# Side-chain variants of a minibinder against a Serratia DUF7480 protein

The starting design is a 92-residue minibinder set against the β-strands of a DUF7480 domain-containing protein from Serratia. All structures and binding effects here are computed predictions, not experimental measurements.

Target sequence, possibly one domain of the protein: MNKWILSGAILSLTGCPGPMVPVTLTLPAQAAVVDNRVCITVPAEEGEKVFSAQFGSDAGQEMYKTFGDADTQLKAIKGACLPTFGFAFQPDNTYAVYYRLEKSAREKGRLFAASFSLTQDNNGRLQIVQYQR

Starting binder: GNYFNLEKILGLDAFGYEIDVRGLPEDKEEKIEFVEMYFILALRALKKLDPSSPDALDLRVWIKGIIHQLKNKYPDIDWDKLFEKAKRKVNQ

In silico complex, binder last:
């Protein structure tokens, strides 16, 4: 049962919202420093592609990218760094990132998220503290 | 994840849900009403959070993502205006 159908019916009948059907939970992504850069990894399954990527910071930085079924170059590889599309991760900020992986646009996909802060030590080495949700 | 966090904050387990913009009602007025309700619920959750917390950042980022998706898929609706309307209702 789709939350959209139930919510639509409730709104049209009462004018007050009622309970919605639960949706896919976000799954944990991992954030780490690799080669002094932010690296986001997920436990990708065979055939999954990146269908969207979203980034935001406490300093107001934001980026959102979406892709369709035709973009096979964005395959998600288990344990490999996901593309960040030029988003500038800067020290002394906190970030939230989302990646939606889908095998096709016709399937409900899996949504992965990480929240973390980024710092830099006196030698220019980046450090991540990832938050639990 | 985020579904889980929204449930903790809202106290309305039923409203900790992710919107899938691909499944919104076909009727324009129903679409607007559903999304406005979602914005109101998300903004109420945000008001309960410590603004400096990672959960608050997470929810702000998520809301912005939903707005971007809505603008991309349904550009004929002024979603920014709808979001501002929802903010006013939450602050009444």
């Amino acid at each position: 049962m789709n939350k959209w159908i139930l919510s639509g019916a409730i709104l049209s009948l009462t004018g007050c919202p009622g309970p919605m059907v639960p949706v896919t939970l976000t799954l944990p992504a991992q954030a780490a420093v690799v080669d002094n850069r932010v690296c986001i990894t997920v436990p990708a399954e065979e055939g999954e592609k990146v269908f969207s990527a979203q980034f935001g910071s406490d300093a107001g930085q934001e980026m959102y990218k979406t892709f369709g079924d035709a973009d096979t170059q964005l395959k998600a590889i288990k344990g490999a760094c996901l593309p960040t599309f030029g988003f500038a991760f800067q020290p002394d900020n906190t970030y939230a990132v989302y990646y939606r992986l889908e095998k096709s646009a016709r399937e409900k996909g899996r949504l992965f998220a990480a929240s973390f802060s980024l710092t830099q030590d006196n030698n220019g080495r980046l450090q991540i503290v990832q938050y639990q949700r | 994840g985020n579904y889980f966090n929204l449930e903790k904050i809202l106290g309305l387990d039923a409203f900790g849900y992710e919107i899938d913009v691909r499944g919104l009602p076909e009727d324009k007025e129903e679409k607007i009403e559903f999304v406005e309700m979602y914005f109101i619920l998300a903004l109420r959750a945000l008001k309960k959070l410590d603004p400096s917390s990672p959960d608050a950042l997470d929810l702000r980022v998520w809301i912005k993502g939903i707005i971007h998706q809505l603008k991309n898929k349904y550009p004929d609706i002024d979603w920014d205006k709808l979001f501002e309307k929802a903010k006013r209702k939450v602050n009444q």

The binder's helix 3 supplies much of the interface. Its L57 and V61 rest on neighboring patches around target A96, W62 lies against target Y98 and L111, and H68 and Q69 meet target Y64. Binder D58 and K64 form salt bridges with target R133 and E62, respectively. Outside this helix, binder Y3, F15, Y17 and F34 touch the target strand running from M20 to L25, while binder E18 and R22 pair with target R100 and E102.

## 1. G65->V

Binder G65, in helix 3, grazes target Q54 and Y64. Valine here is predicted to be severely damaging, and the starting design stays. No reliable binding pose emerges. Glycine probably lets the helix approach the target more closely than a branched side chain allows.

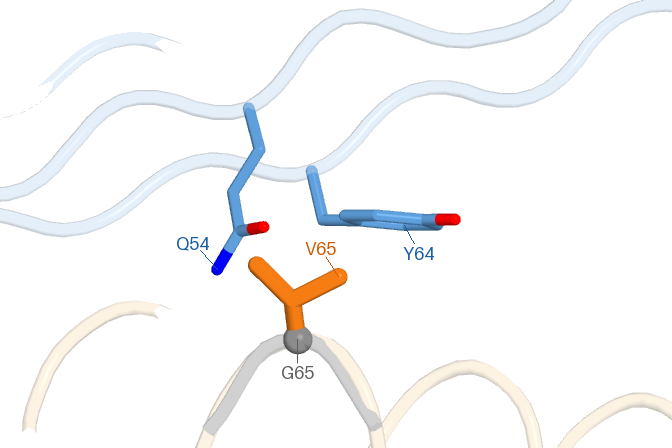
G65->V laid onto the earlier pose near target Q54 and Y64, with the old side chain gray, the new one orange and target residues blue. Each close-up shows one of several predicted models, with close polar atoms joined by dashes; the text goes by what most predictions agree on, which may be fewer bonds.

## 2. L57->A

Binder L57, also in helix 3, nestles against target S57, T94, Y95 and A96. Shortening it to alanine is predicted to be highly damaging, so leucine remains. The variant cannot be placed with confidence, perhaps because a methyl group leaves most of this patch uncovered.

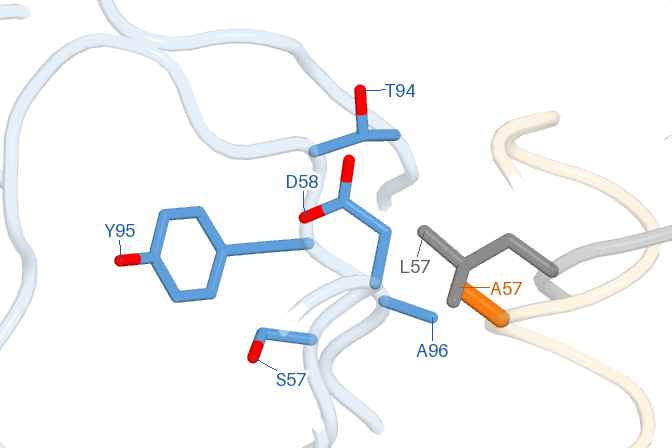
L57->A beside target S57, D58 and T94 to A96.

## 3. L57->Q

Glutamine replaces the same leucine, which lies between target S57 and the T94 to A96 stretch. The predicted effect is very damaging, and the mutation is dropped. The pose becomes uncertain. Glutamine has roughly leucine's bulk, but its amide may be costly to withdraw from water.

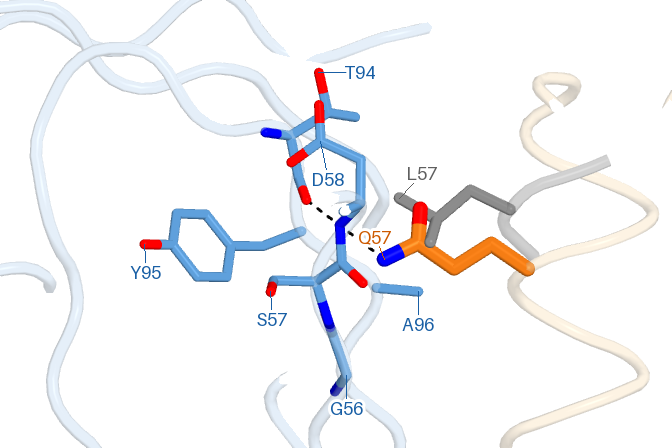
L57->Q with target G56 to D58 and T94 to A96.

## 4. L57->E

This variant puts glutamate where binder L57 meets target S57, T94, Y95 and A96. It is predicted to be severely damaging, leaving the start as the best design so far. There is no dependable pose to inspect, but burying a charge without a compensating partner is a likely cost.

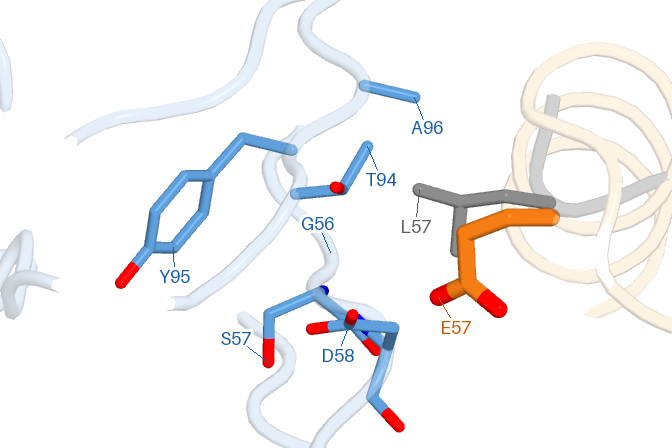
L57->E laid onto the earlier pose, near target G56 to D58 and T94 to A96.

## 5. F34->E

In helix 2, binder F34 leans on target M20. Glutamate is predicted to be tolerated, with no clear gain, and is not kept. E34 has no lasting target contact, but the binder shifts and its E18 gains a hydrogen bond to target T24. The ring's contribution may be small, or offset by this rearrangement.

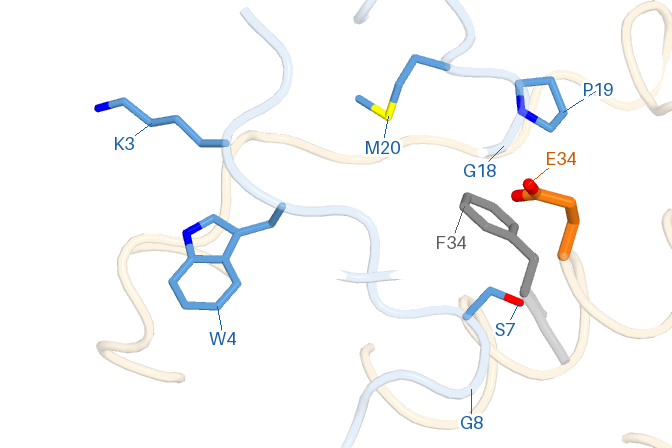
F34->E with target residues including G18, P19 and M20.

## 6. N72->E

Binder N72, in helix 3, makes only glancing contact with target T66. The mutation to glutamate is predicted to be advantageous, and this variant becomes the best design so far. The pose moves, yet E72 still only brushes target T66, so the contacts do not explain the gain. Glutamate generally suits a helix better than asparagine does, which may contribute.

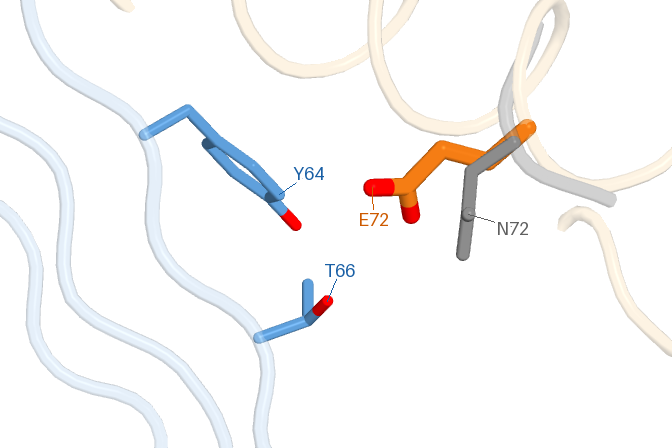
N72->E near target Y64 and T66.

## 7. D27->L

With E72 carried forward, leucine replaces binder D27, a loop residue without a consistent target contact. The change is predicted to be tolerated and is left aside. Although the pose shifts, L27 also finds no partner, which probably explains why losing the charge matters little.

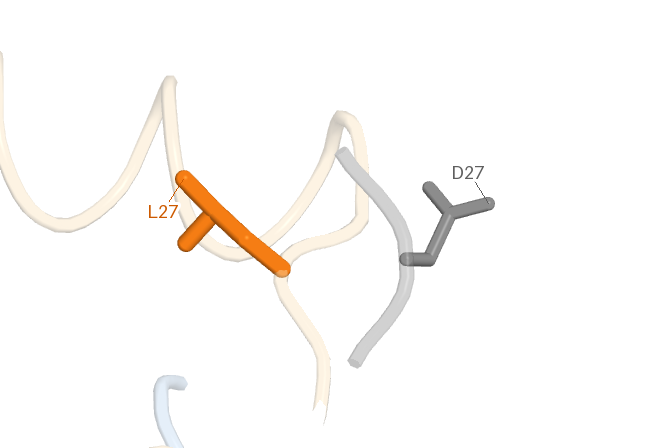
D27->L with the old binder laid onto the new pose and no target residue close enough to draw.

## 8. F15->D

In the best design so far, binder loop residue F15 lightly touches target R133. Aspartate is predicted to be damaging, so phenylalanine stays. In the altered pose D15 skims target T24 and forms no salt bridge with target R133, while binder E18 loses its packing against target T24. That loss may contribute, though it is unlikely to be the whole explanation.

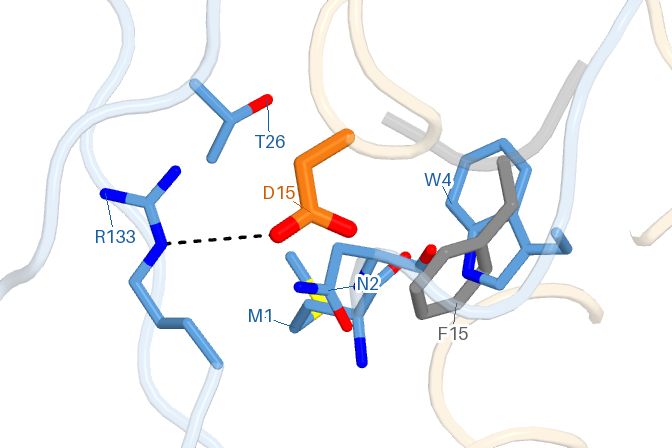
F15D, drawn with the old binder laid onto the new pose, near target residues including T26 and R133.

## 9. L6->I

Binder L6, in helix 1, has no persistent contact with the target at this stage. Its isomer isoleucine is predicted to be tolerated, but is not adopted. I6 is similarly unengaged, and as the binder moves, its E18 loses the salt bridge to target R100. That bridge appears dispensable in this setting.

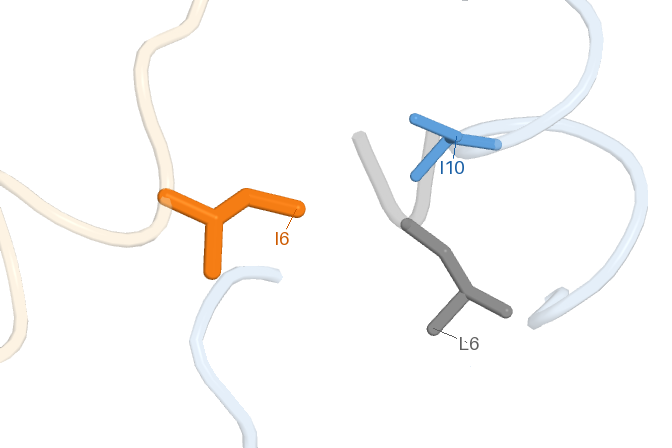
L6->I near target I10, with the old binder laid onto the new pose.

## 10. H68->K

Binder H68, in helix 3, lies against the ring of target Y64. Lysine is predicted to be strongly damaging, and histidine is retained. No trustworthy pose results. A flat, mostly neutral imidazole plausibly fits against this tyrosine better than a long, flexible, charged chain.

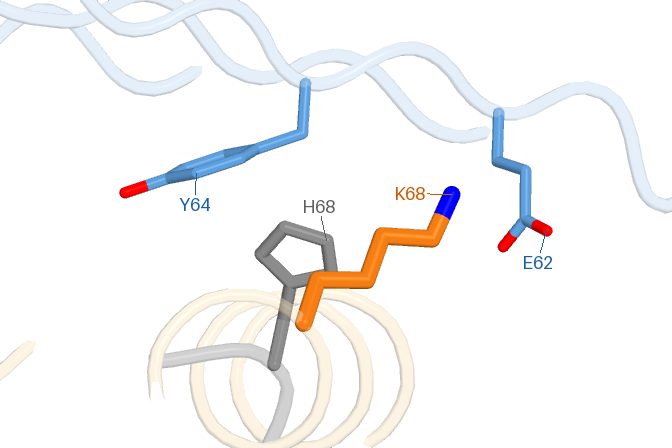
H68->K beside target E62 and Y64.

## 11. P54->L

Binder P54 sits early in helix 3, against target Y131. The leucine variant is predicted to be damaging and is set aside. L54 reaches target S115 as well as Y131, but the pose changes and binder E18 no longer rests on target T24. Proline's compact, rigid ring may position the helix in a way that matters more than the added contact.

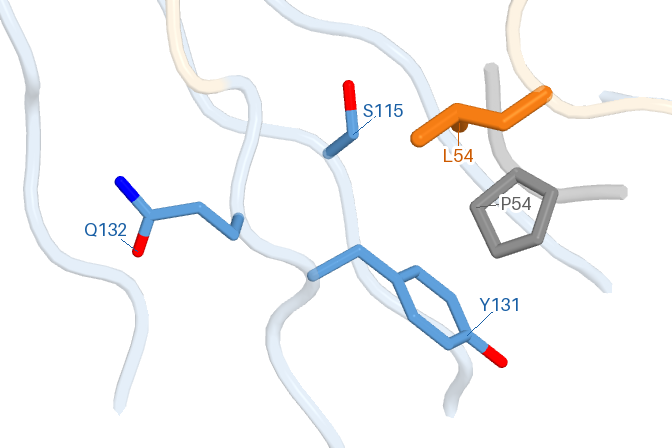
P54->L with target S115, Y131 and Q132.

## 12. D20->E

Binder D20, a loop residue currently without a stable target partner, is lengthened to glutamate. This is predicted to be tolerated, and the best design so far is unchanged. In the shifted pose E20 forms a salt bridge with target R100, while binder E18 loses both its own bridge to that arginine and its packing on target T24. One acid seems simply to take over from another.

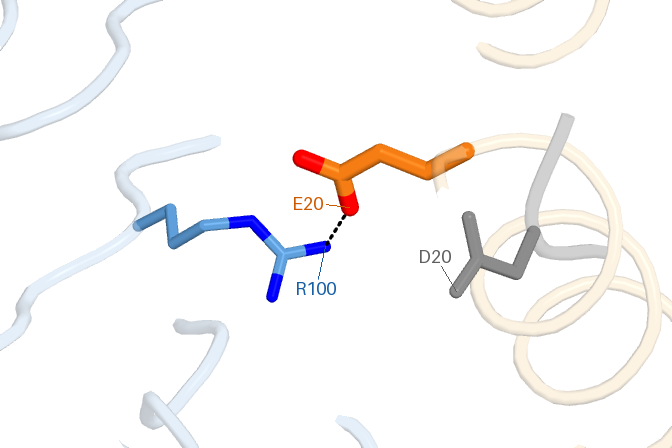
D20->E next to target R100.

## 13. L57->D

With E72 in place, binder L57 contacts target S57, D58, T94 and Y95. Aspartate is predicted to be severely damaging and is not carried forward. The binder has no well-defined placement. A short, charged side chain probably sacrifices nonpolar packing, and may also be repelled by target D58.

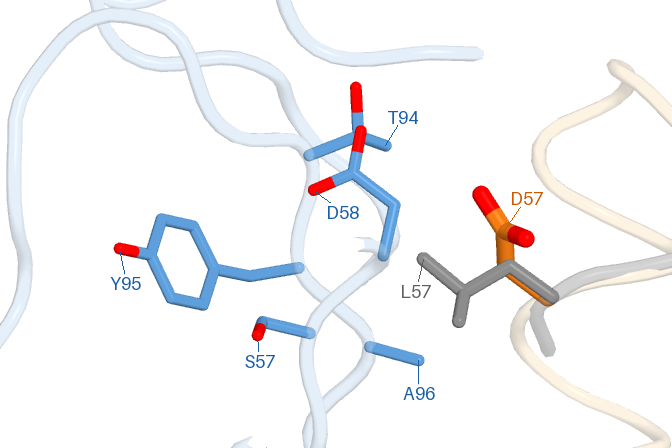
L57->D laid onto the earlier pose, beside target S57, D58 and T94 to A96.

## 14. L57->Y

Tyrosine takes the place of binder L57 against target S57, D58, T94 and Y95. The mutation is predicted to be highly damaging, so leucine stays. No convincing pose is found, and the ring may be too large or rigid for the site. Together with the small, polar and acidic replacements, this suggests a need for both nonpolar character and a leucine-like shape.

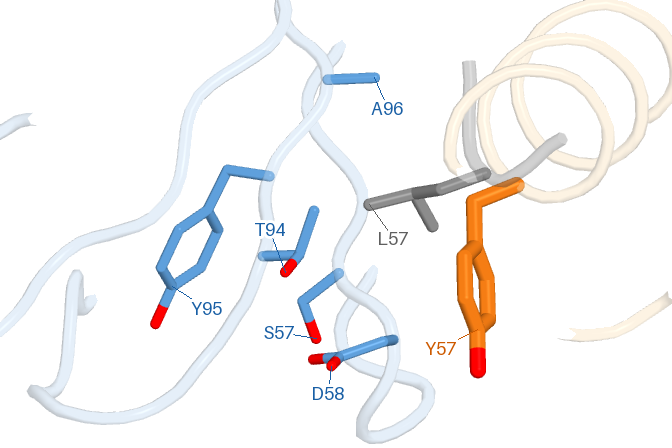
L57->Y among target S57, D58 and T94 to A96.

## 15. W62->Q

Binder W62, in helix 3, presses against target Y98 and L111. Glutamine is predicted to be strongly advantageous, and the variant, carrying Q62 and E72, becomes the best design so far.

Q62 itself only grazes target Y98, but the binder settles differently. Its N2 gains a backbone-to-backbone hydrogen bond with target V23, and its Y3 now lies against target V21 and P22. Binder E18 gives up its packing on target T24, and binder Q69 its hydrogen bond to target Y64. The bulky indole may have held the binder in a position that kept its N-terminal segment from pairing with the target strand.

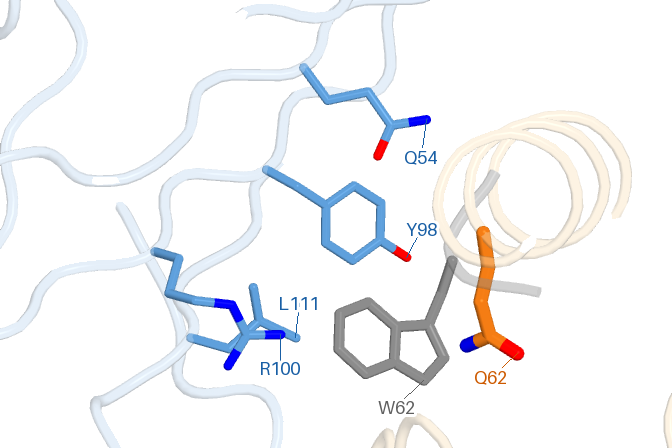
W62->Q with target Q54, Y98, R100 and L111.

## 16. D58->M

In helix 3, binder D58 touches and hydrogen-bonds to target Y98, and forms a salt bridge with target R133. Methionine is predicted to be tolerated, without enough benefit to be kept.

M58 lies against target A96, S115 and R133, with a backbone hydrogen bond to target Y98. As the pose shifts, binder Y17 meets target T24, binder F34 meets target P22, and binder R22 hydrogen-bonds to the backbone of target A105. The recently gained contacts of binder N2 and Y3 disappear, so gains and losses may roughly cancel.

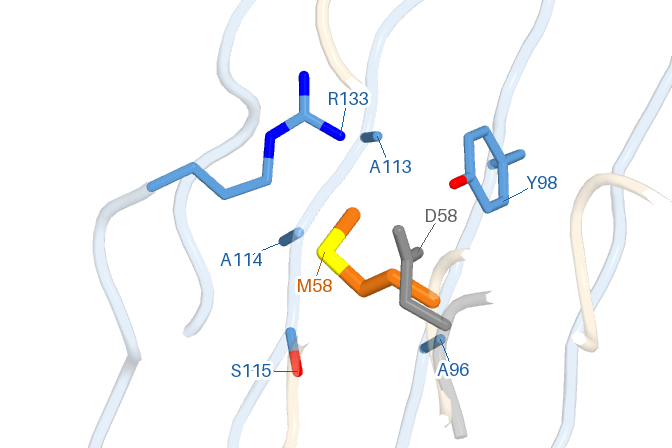
D58->M near target A96, Y98, S115 and R133.

## 17. F34->W

Binder F34, in helix 2, rests on target P19 in the best design so far. The larger tryptophan is predicted to be tolerated, and phenylalanine is kept. W34 contacts target V21 instead. Since glutamate also makes little difference in the starting design, this position seems to contribute little through any particular side chain.

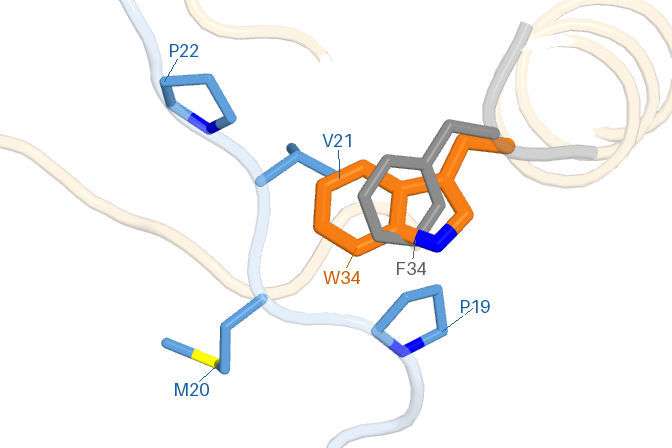
F34->W alongside target P19 to P22.

## 18. K8->R

Binder K8, in helix 1, makes no sustained contact with the target. Arginine is predicted to be tolerated, and the best design so far stands. R8 keeps the positive charge and likewise lacks a regular partner, which fits the neutral result.

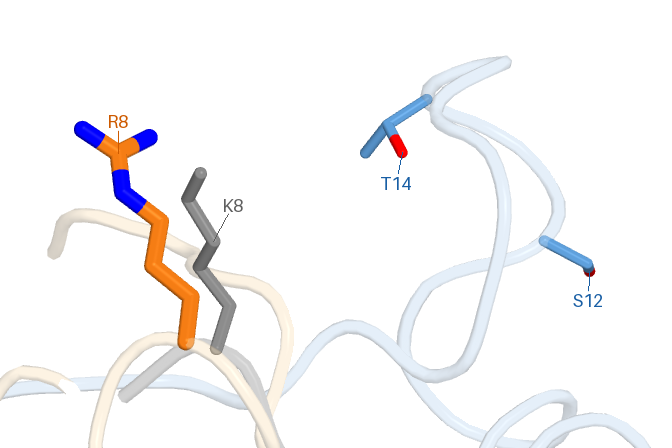
K8->R with target S12 and T14.

## The best design and what the target favors

The best design overall is variant 15, which carries N72->E and W62->Q and is predicted to bind far better than the start.

Final binder: GNYFNLEKILGLDAFGYEIDVRGLPEDKEEKIEFVEMYFILALRALKKLDPSSPDALDLRVQIKGIIHQLKEKYPDIDWDKLFEKAKRKVNQ

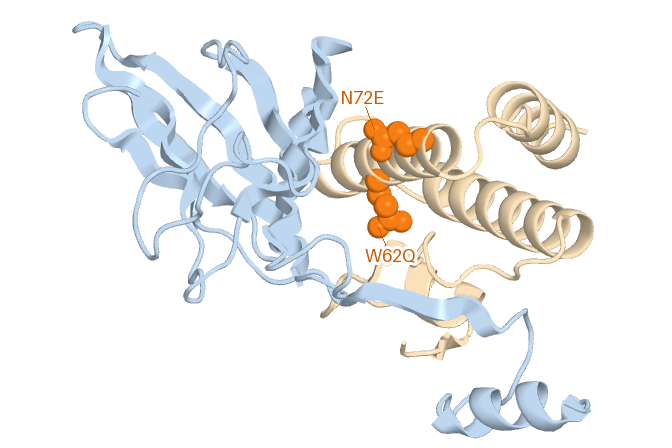
The whole final complex, with the target pale blue, the binder pale orange and the side chains from W62->Q and N72->E as orange spheres.

This interface is modelled with confidence. Binder N2, F4 and L6 make backbone hydrogen bonds with target V23, V21 and P19, respectively, while binder G16, E18 and D20 do so with target T26, T24 and P22. The target segment is thus held along both edges. Binder helix 3 covers other target strands, and its E72 now hydrogen-bonds to target T66.

The predictions favor a close fit along helix 3: leucine at binder position 57 against target S57 and T94 to A96, glycine at 65, and histidine at 68 against target Y64. Every tested replacement at these positions is predicted to be very damaging, although 65 and 68 are each tested with only one alternative. Binder V61 and K64 also sit in the interface, but their importance is untested. Elsewhere in the binder, the predictions prefer glutamine to tryptophan at 62 by a wide margin, glutamate to asparagine at 72, proline to leucine at 54, and phenylalanine to aspartate at 15. Binder positions 6, 8, 20, 27, 34 and 58 accept the substitutions tried without clear gain.

The changes to avoid, on these predictions, are small, polar, acidic or aromatic side chains at binder position 57, branched bulk at 65, and lysine at 68. More side-chain contact is not always favored either, as positions 54 and 62 suggest. The preferred design keeps helix 3 seated while the binder's backbone pairs with the target from P19 to T26.